The target is a DUF2917 domain-containing protein from Spirochaetota.

Target sequence: MIGKISSNKHLPGLDGRIPEGSLPRCIDKDDLVTLDLERERRLLINNGLLWVTIQNDSRDYLLDVNKEMSLPGKKKIIVEAEEPTCFQID

Starting minibinder sequence: GDYLEVLDDEKNVQVAPLSKGELLVPIKVKINGEEKSVLLSFDEKGNPKQSTAKIRMGGLPSIPATKKQKELVEKNKDKIKELVEKVLNQ

Predicted complex (target, then binder):
């Protein structure tokens, strides 16, 4: 089940869905992606730096190429690039 | 008047290096009763860079800090710098 992705910075290639199979997506510095996943997924970063916040989670997550994280299903998730970043969601 | 409280301690603060040697630090604060995350940048000596803070409430896109919010961060700069230095020295 692929969750919806929406962006306040208009990312037409995302189409509100992430294809299964972990295709990388790239966004520029200060671009952001809003995720609403149907189930838990893993966020992996190929390069760059992401600032991630999750609905009802007070922690800030900084993710660089040395880190990965789980993204919960059914929560609003904001992913913002602090440097040009390519990432994938498994 | 307006008020800023730093909510994080050194155990919870993350520091990420940017490609040009600056340090990026999200810090949880309370501004006039509302919890927010302030994204700050510092040079490698711990001095604030750019002075442009970004602010995020959970689940919302970040926005540039207002002039008033920047003034509140500046009023608390010594406390914030001390916190960042503790994190760097862990």
């Amino acid at each position: 089940m692929i969750g919806k992705i929406s962006s306040n910075k208009h990312l037409p290639g995302l189409d509100g869905r992430i294809p299964e199979g972990s295709l990388p997506r790239c966004i520029d510095k200060d671009d952001l992606v809003t995720l609403d996943l149907e189930r838990e997924r893993r966020l992996l970063i190929n390069n760059g730096l992401l600032w991630v916040t999750i609905q009802n989670d007070s922690r800030d997550y900084l993710l660089d190429v040395n880190k990965e994280m789980s993204l919960p299903g059914k929560k609003k998730i904001i992913v913002e690039a602090e440097e040009p970043t390519c990432f994938q969601i498994d | 008047g307006d008020y800023l409280e730093v909510l994080d301690d050194e155990k919870n603060v993350q520091v990420a290096p940017l490609s040009k040697g600056e340090l990026l630090v999200p810090i949880k604060v309370k501004i006039n009763g509302e919890e927010k995350s302030v994204l700050l940048s510092f040079d490698e000596k711990g001095n604030p860079k750019q002075s442009t803070a970004k602010i995020r409430m959970g689940g919302l896109p970040s926005i540039p800090a207002t002039k008033k919010q920047k003034e509140l961060v500046e009023k608390n700069k010594d406390k914030i710098k001390e916190l960042v230095e503790k994190v760097l020295n862990q």

All structures and binding effects described here are predicted by computation, not measured.

Compared with the starting design, the binder carrying Ser37Tyr shows no change in predicted affinity. On a binder strand, Ser37 hydrogen-bonds to the target's Asp60, whereas tyrosine rests against Asp60 and Trp51. The new aromatic contact may offset the lost bond and small losses nearby. The starting sequence remains the working design.

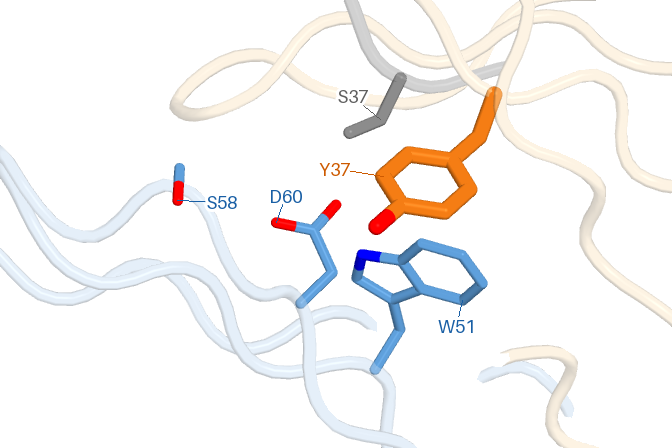
Ser37Tyr beside target Trp51, Ser58 and Asp60, with the old side chain gray, the new one orange and target residues blue. Each close-up shows one of several predicted models, with close polar atoms joined by dashes; the text follows the consensus of the predictions, so the two can differ.

The modelled interface after Ser19Thr+Arg56Leu is plausibly less stable. Binder Ser19 hydrogen-bonds to target Glu83, while Arg56 lies against target Trp51 and Thr53, hydrogen-bonds to both and forms a salt bridge with Glu80. The variant has no reliable bound model. Leucine cannot supply arginine's polar interactions, but either mutation could contribute, and neither is kept.

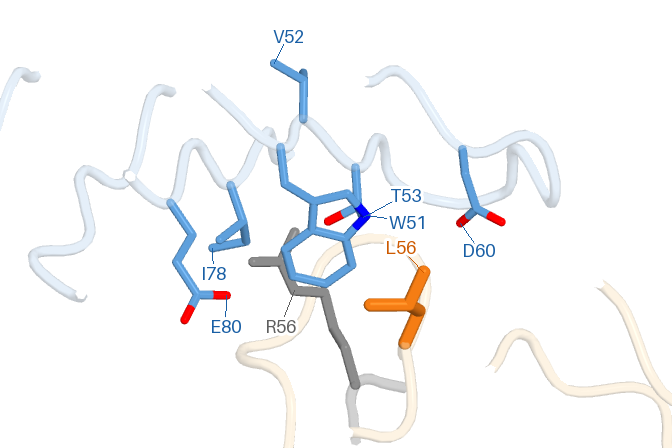
Arg56Leu near target Trp51, Thr53, Asp60 and Glu80.

With Arg56Lys, the binder is expected to bind more tightly. From the same strand position, lysine preserves arginine's interactions with target Trp51, Thr53 and Glu80 and also reaches Ile78. Its slimmer tip may fit this partly hydrophobic site better while still delivering a positive charge. This becomes the working design.

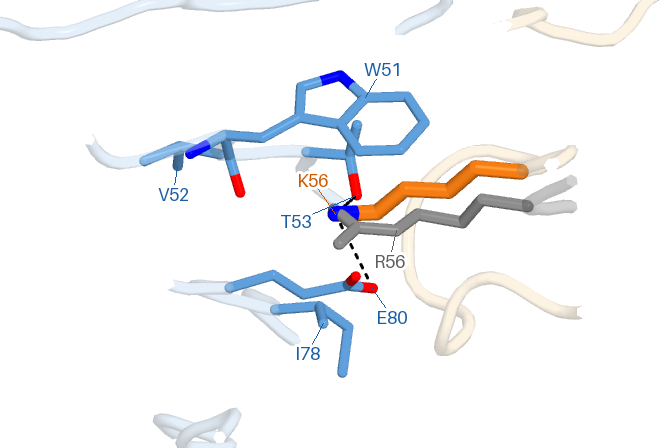
Arg56Lys among target Trp51, Thr53, Ile78 and Glu80.

The Leu60His variant brings no predicted gain or loss. Leu60, in a binder loop, only grazes target Thr53 and Ile78, and histidine is similarly peripheral, additionally brushing Glu80. Binder Lys54 loses its salt bridge to Glu80 at no evident cost. The working design keeps leucine.

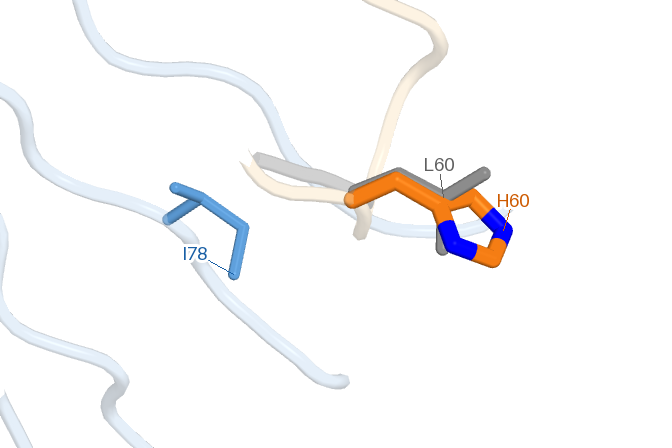
Leu60His next to target Ile78.

The Lys56Leu variant, modelled with the target, is seemingly a weaker binder. No dependable pose emerges. Leucine is hydrophobic like lysine's stem, but lacks the amino group that bonds to target Thr53 and pairs with Glu80, suggesting that nonpolar contact alone is insufficient here. Lys56 stays.

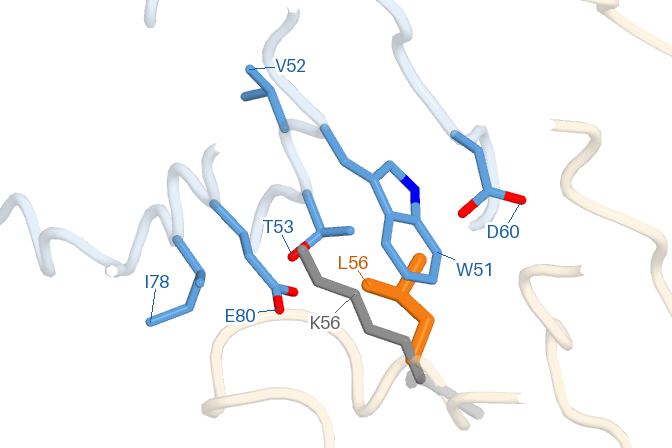
Lys56Leu with target Trp51, Thr53, Ile78 and Glu80.

The bottom line on Ser19Ala+Ser37Asp is much poorer predicted binding. The binding mode becomes uncertain. Alanine removes the hydroxyl that bonds to target Glu83, and aspartate puts a negative charge where Ser37 bonds to target Asp60. Since tyrosine is tolerated at 37, repulsion is a likelier problem than the missing serine bond, though the two mutations are not separated. Both are discarded.

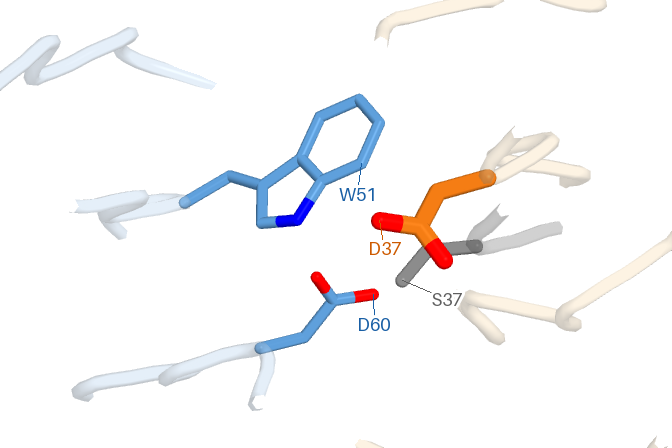
Ser37Asp beside target Trp51 and Asp60.

Relative to the working design, the binder carrying Ala16Leu shows a loss of predicted affinity. Ala16 sits on a binder strand, its methyl group against target Leu49 and Leu62. With leucine, the complex cannot be modelled convincingly. The patch is hydrophobic, but probably offers too little room for the larger side chain, so alanine stays.

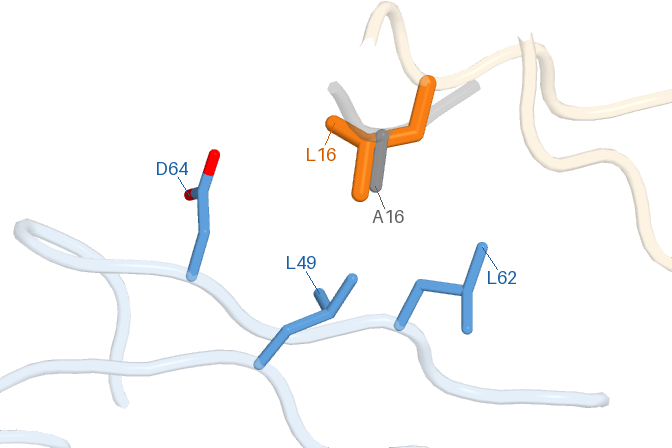
Ala16Leu near target Leu49, Leu62 and Asp64.

After Leu39Ala+Gly59Pro, the modelled interface is plausibly as stable as before. Shortening the binder's strand residue 39 preserves contact with target Trp51 but gives up Glu82. In the loop, proline settles against target Ile54 and Gln55, which glycine only skims, while binder Lys56 loses its hydrogen bonds to Trp51 and Thr53. Gains and losses may cancel, and the pair is not adopted.

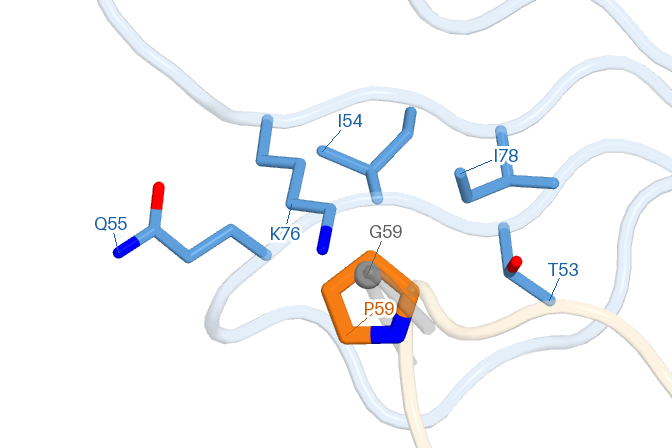
Gly59Pro with target Thr53, Ile54, Gln55, Lys76 and Ile78.

With Ala16Leu+Leu39Phe, the binder is expected to bind far less tightly. No trustworthy pose is found. Leu16 is already unfavorable alone, and the larger drop suggests that phenylalanine adds crowding where Leu39 meets target Trp51 and Glu82. Neither mutation is carried forward.

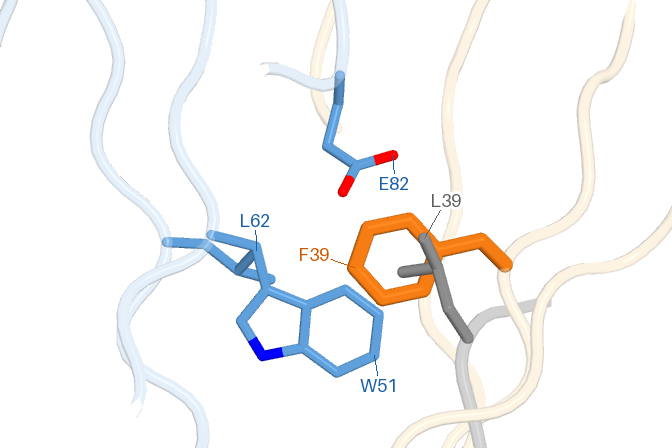
Leu39Phe beside target Trp51, Leu62 and Glu82.

For the Gln14Ser variant, the prediction is no gain, no loss. On its binder strand, Gln14 hydrogen-bonds to the target backbone at Asp60 and Leu62. The shorter serine still touches Leu62 but makes neither bond, and binder Lys56 loses its bond to the Trp51 backbone. These bonds appear dispensable, perhaps because water can replace them. The working design is unchanged.

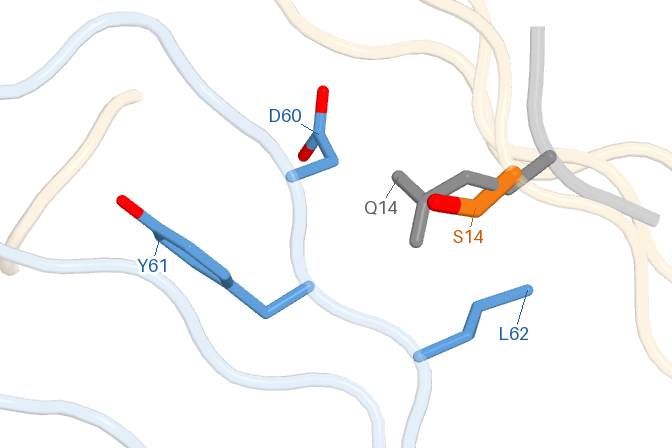
Gln14Ser alongside target Asp60, Tyr61 and Leu62.

Modelled in complex with the target, the Lys54Glu variant appears to be a weaker binder. The binder's strand residue Lys54 leans on target Trp51 and forms salt bridges with Asp30, Glu80 and Glu82. Glutamate leaves no credible pose, most likely because this acidic cluster repels the reversed charge. Lysine is retained.

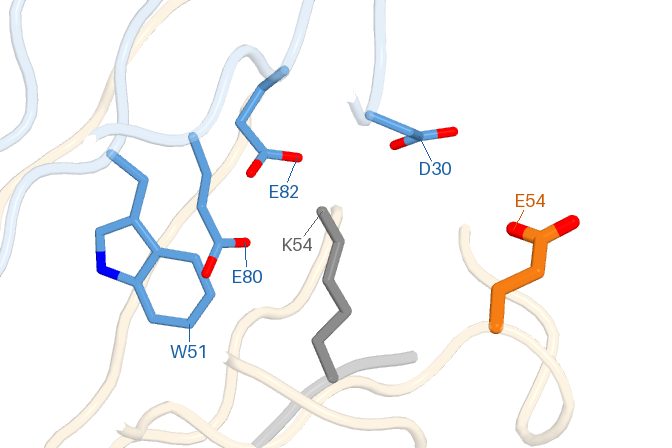
Lys54Glu, overlaid on the working design's pose, with target Asp30, Trp51, Glu80 and Glu82.

The bottom line on Gln14Glu+Pro26Ala is improved predicted binding. Glutamate keeps contact with target Leu62 without glutamine's backbone bonds, and alanine, on another binder strand, touches target Asp60 and Leu62 as proline did. Binder Leu24 now reaches target Leu49, and Leu39 reaches Leu62, although the Ser19 bonds to Glu83 and the Lys54 bridge to Glu80 disappear. Removing proline may let the sheet settle against the target's leucines, but neither mutation can be credited alone. Both enter the working design.

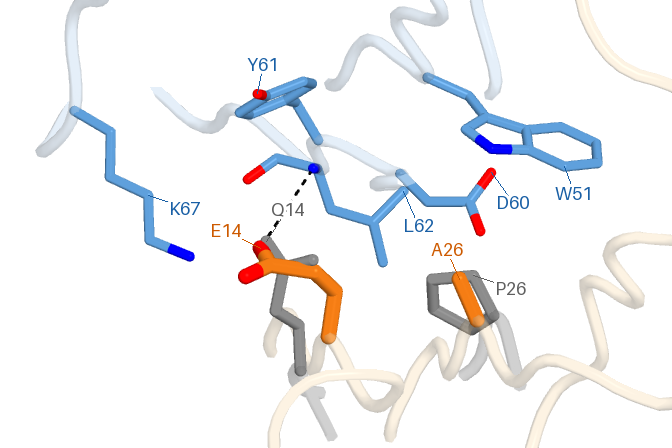
Gln14Glu+Pro26Ala with target Trp51, Asp60, Tyr61, Leu62 and Lys67.

Against this updated working design, the binder carrying Lys56His shows lower predicted affinity. Histidine still lies against target Trp51 and Thr53, but loses the Thr53 hydrogen bond and the Glu80 salt bridge. Binder Lys54 regains Glu80, while Ser62 loses its backbone bond to it. Shorter and mostly uncharged, histidine seems a poor substitute and is rejected.

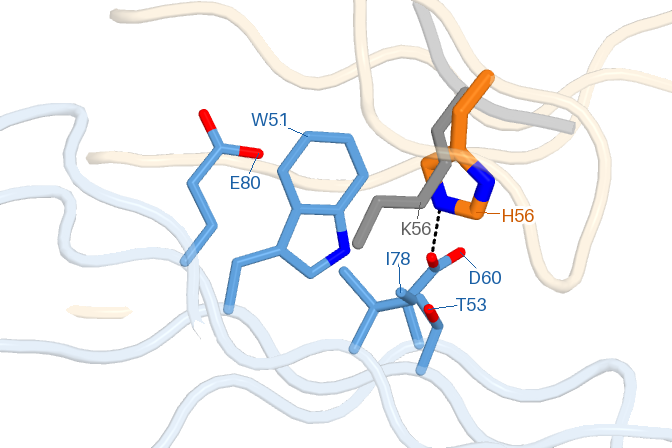
Lys56His among target Trp51, Thr53, Asp60, Ile78 and Glu80.

The interface after Glu14Trp+Lys56Thr is plausibly much less stable in the model. The binder has no well-defined placement. Threonine lacks the reach and charge to pair with target Glu80, and tryptophan brings considerable bulk beside target Leu62. Their separate effects are unknown, and both are dropped.

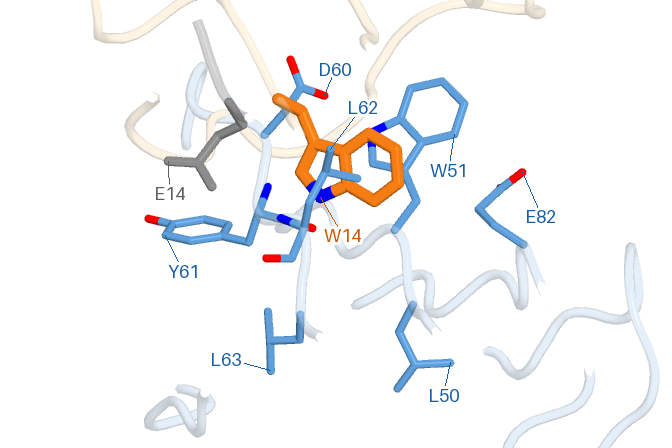
Glu14Trp, overlaid on the working design's pose, near target Trp51, Asp60, Tyr61 and Leu62.

With Val15Leu+Ser62Asn, binding is expected to be less tight. Binder strand residue 15 keeps its backbone hydrogen bond to target Lys67. In the loop, Ser62 touches target Trp51 and hydrogen-bonds to Glu80, whereas asparagine merely rests against Glu80. Binder Lys56 also loses its Glu80 bridge, though Lys54 gains one, and Pro61 leaves target Leu32. Disruption around Glu80 is a plausible cause, but Leu15 may contribute. Neither is kept.

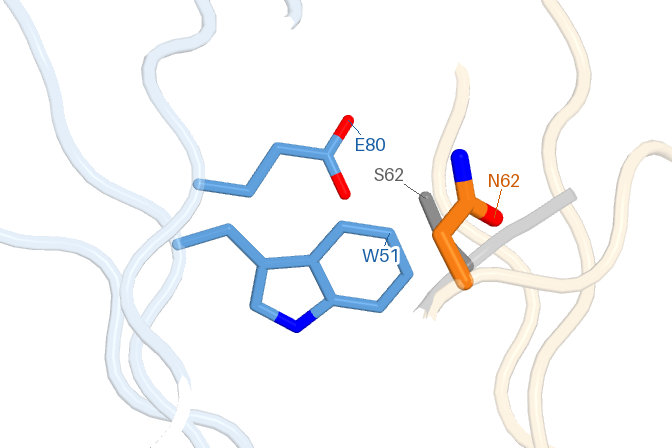
Ser62Asn beside target Trp51 and Glu80.

The Glu35Ser+Leu39Met variant is one to drop, as it is predicted to bind worse. The binder's strand residue Glu35 only brushes target Ser58, and serine makes no lasting contact. Methionine meets the same target residues as Leu39, namely Trp51, Leu62 and Glu82. These contacts do not explain the decline.

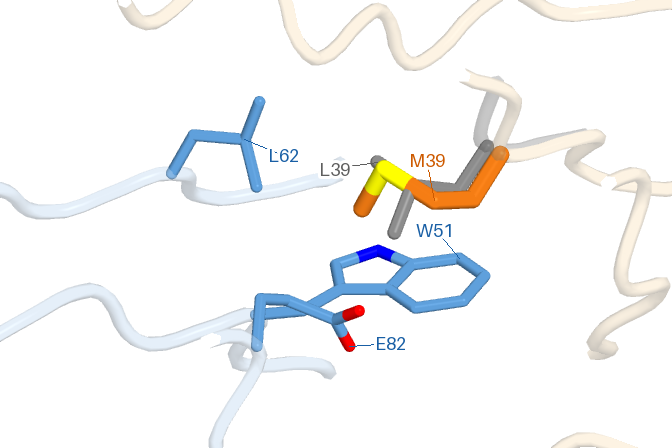
Leu39Met against target Trp51, Leu62 and Glu82.

The Gly59Ala variant, modelled on the target, is seemingly a much stronger binder. Glycine's backbone bond to target Lys76 gives way to alanine's contact with Thr53 and Ile54, and neighboring binder Gly58 gains a backbone hydrogen bond to Thr53. The methyl group probably fills a small space and steadies the loop. Proline also reached Ile54, but came with Leu39Ala and lost bonds from Lys56. Ala59 joins the working design.

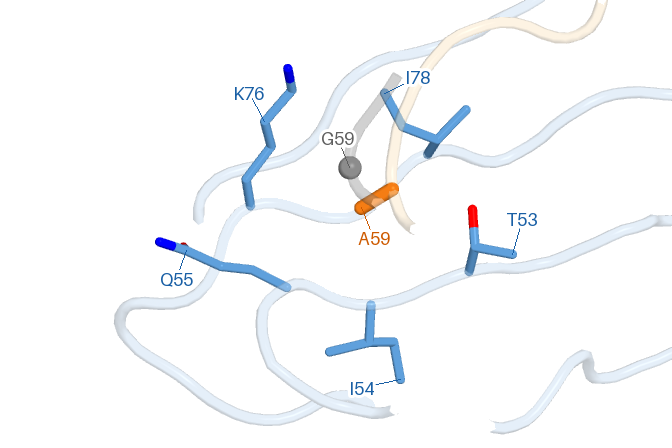
Gly59Ala with target Thr53, Ile54, Gln55, Lys76 and Ile78.

The bottom line on Ala16Leu+Lys56His is far poorer predicted binding. Leu16 leaves target Leu49 and lies against Leu62, Leu63, Asp64 and Lys67, as though displaced for lack of room. His56 retains a hydrogen bond to target Thr53 but no Glu80 salt bridge. Binder Glu14 switches its salt bridge from target Arg59 to Lys67, and Ala59 loses Thr53. Each mutation was unfavorable alone in an earlier design, and both are rejected again.

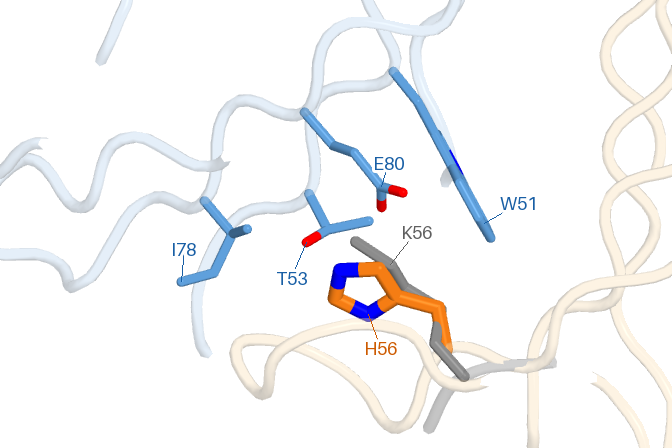
Lys56His near target Trp51, Thr53, Ile78 and Glu80.

Compared with the working design, the binder carrying Lys56His+Leu60His shows a large loss of predicted affinity. His56 hydrogen-bonds to target Asp60, giving up lysine's bond to Thr53 and bridge to Glu80, and binder Ala59 again slips off Thr53. His60, like leucine, hardly reaches the target. The earlier single mutations point to position 56 as the likelier cause, and the pair is discarded.

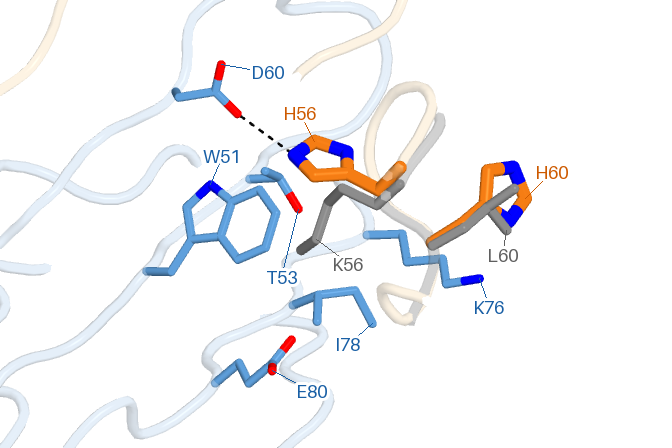
Lys56His+Leu60His with target Thr53, Asp60, Lys76, Ile78 and Glu80.

The best design overall carries Gln14Glu+Pro26Ala+Arg56Lys+Gly59Ala. It is predicted to bind far better than the starting design, with a confidently modelled interface.

Final sequence: GDYLEVLDDEKNVEVAPLSKGELLVAIKVKINGEEKSVLLSFDEKGNPKQSTAKIKMGALPSIPATKKQKELVEKNKDKIKELVEKVLNQ

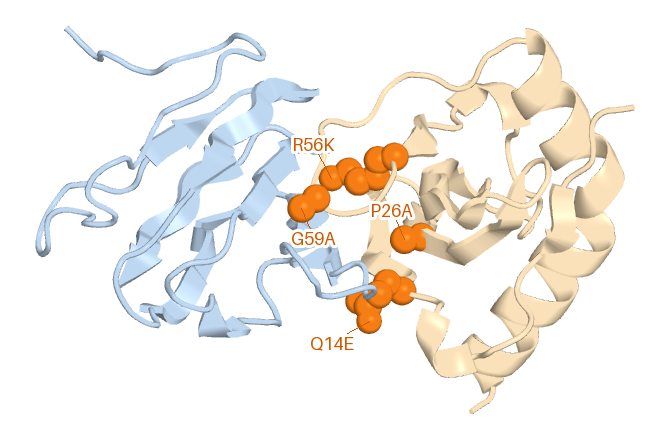
The final complex, with the target pale blue, the binder pale orange and side chains that differ from the start as orange spheres.

The predictions favor a binder that brings positive charge to the target's acidic cluster while covering Trp51. Binder Lys54 pairs with target Asp30, Glu80 and Glu82, and Lys56 combines contact with Trp51, a hydrogen bond to Thr53 and a salt bridge to Glu80. Position 56 appears to need a long, positive side chain, with lysine preferred over arginine. In the adjoining binder loop, the models favor alanine at 59 against target Thr53 and Ile54, with Gly58 bonding to Thr53 and a small hydroxyl-bearing Ser62 bonding to Glu80.

Over target Leu49 and Leu62, the favored surface is hydrophobic and modest in size, formed by binder Ala16, Leu24, Ala26 and Leu39. Around it, binder Glu14 pairs with target Arg59, while Lys28 and Ser37 engage target Asp60. Binder positions 14, 37 and 60 each tolerate some change.

The predictions argue against a negative charge at binder position 54, short or uncharged residues at 56, and leucine's bulk at 16. More tentatively, since these appear only in combinations, they also disfavor aspartate at 37, phenylalanine at 39 and asparagine at 62.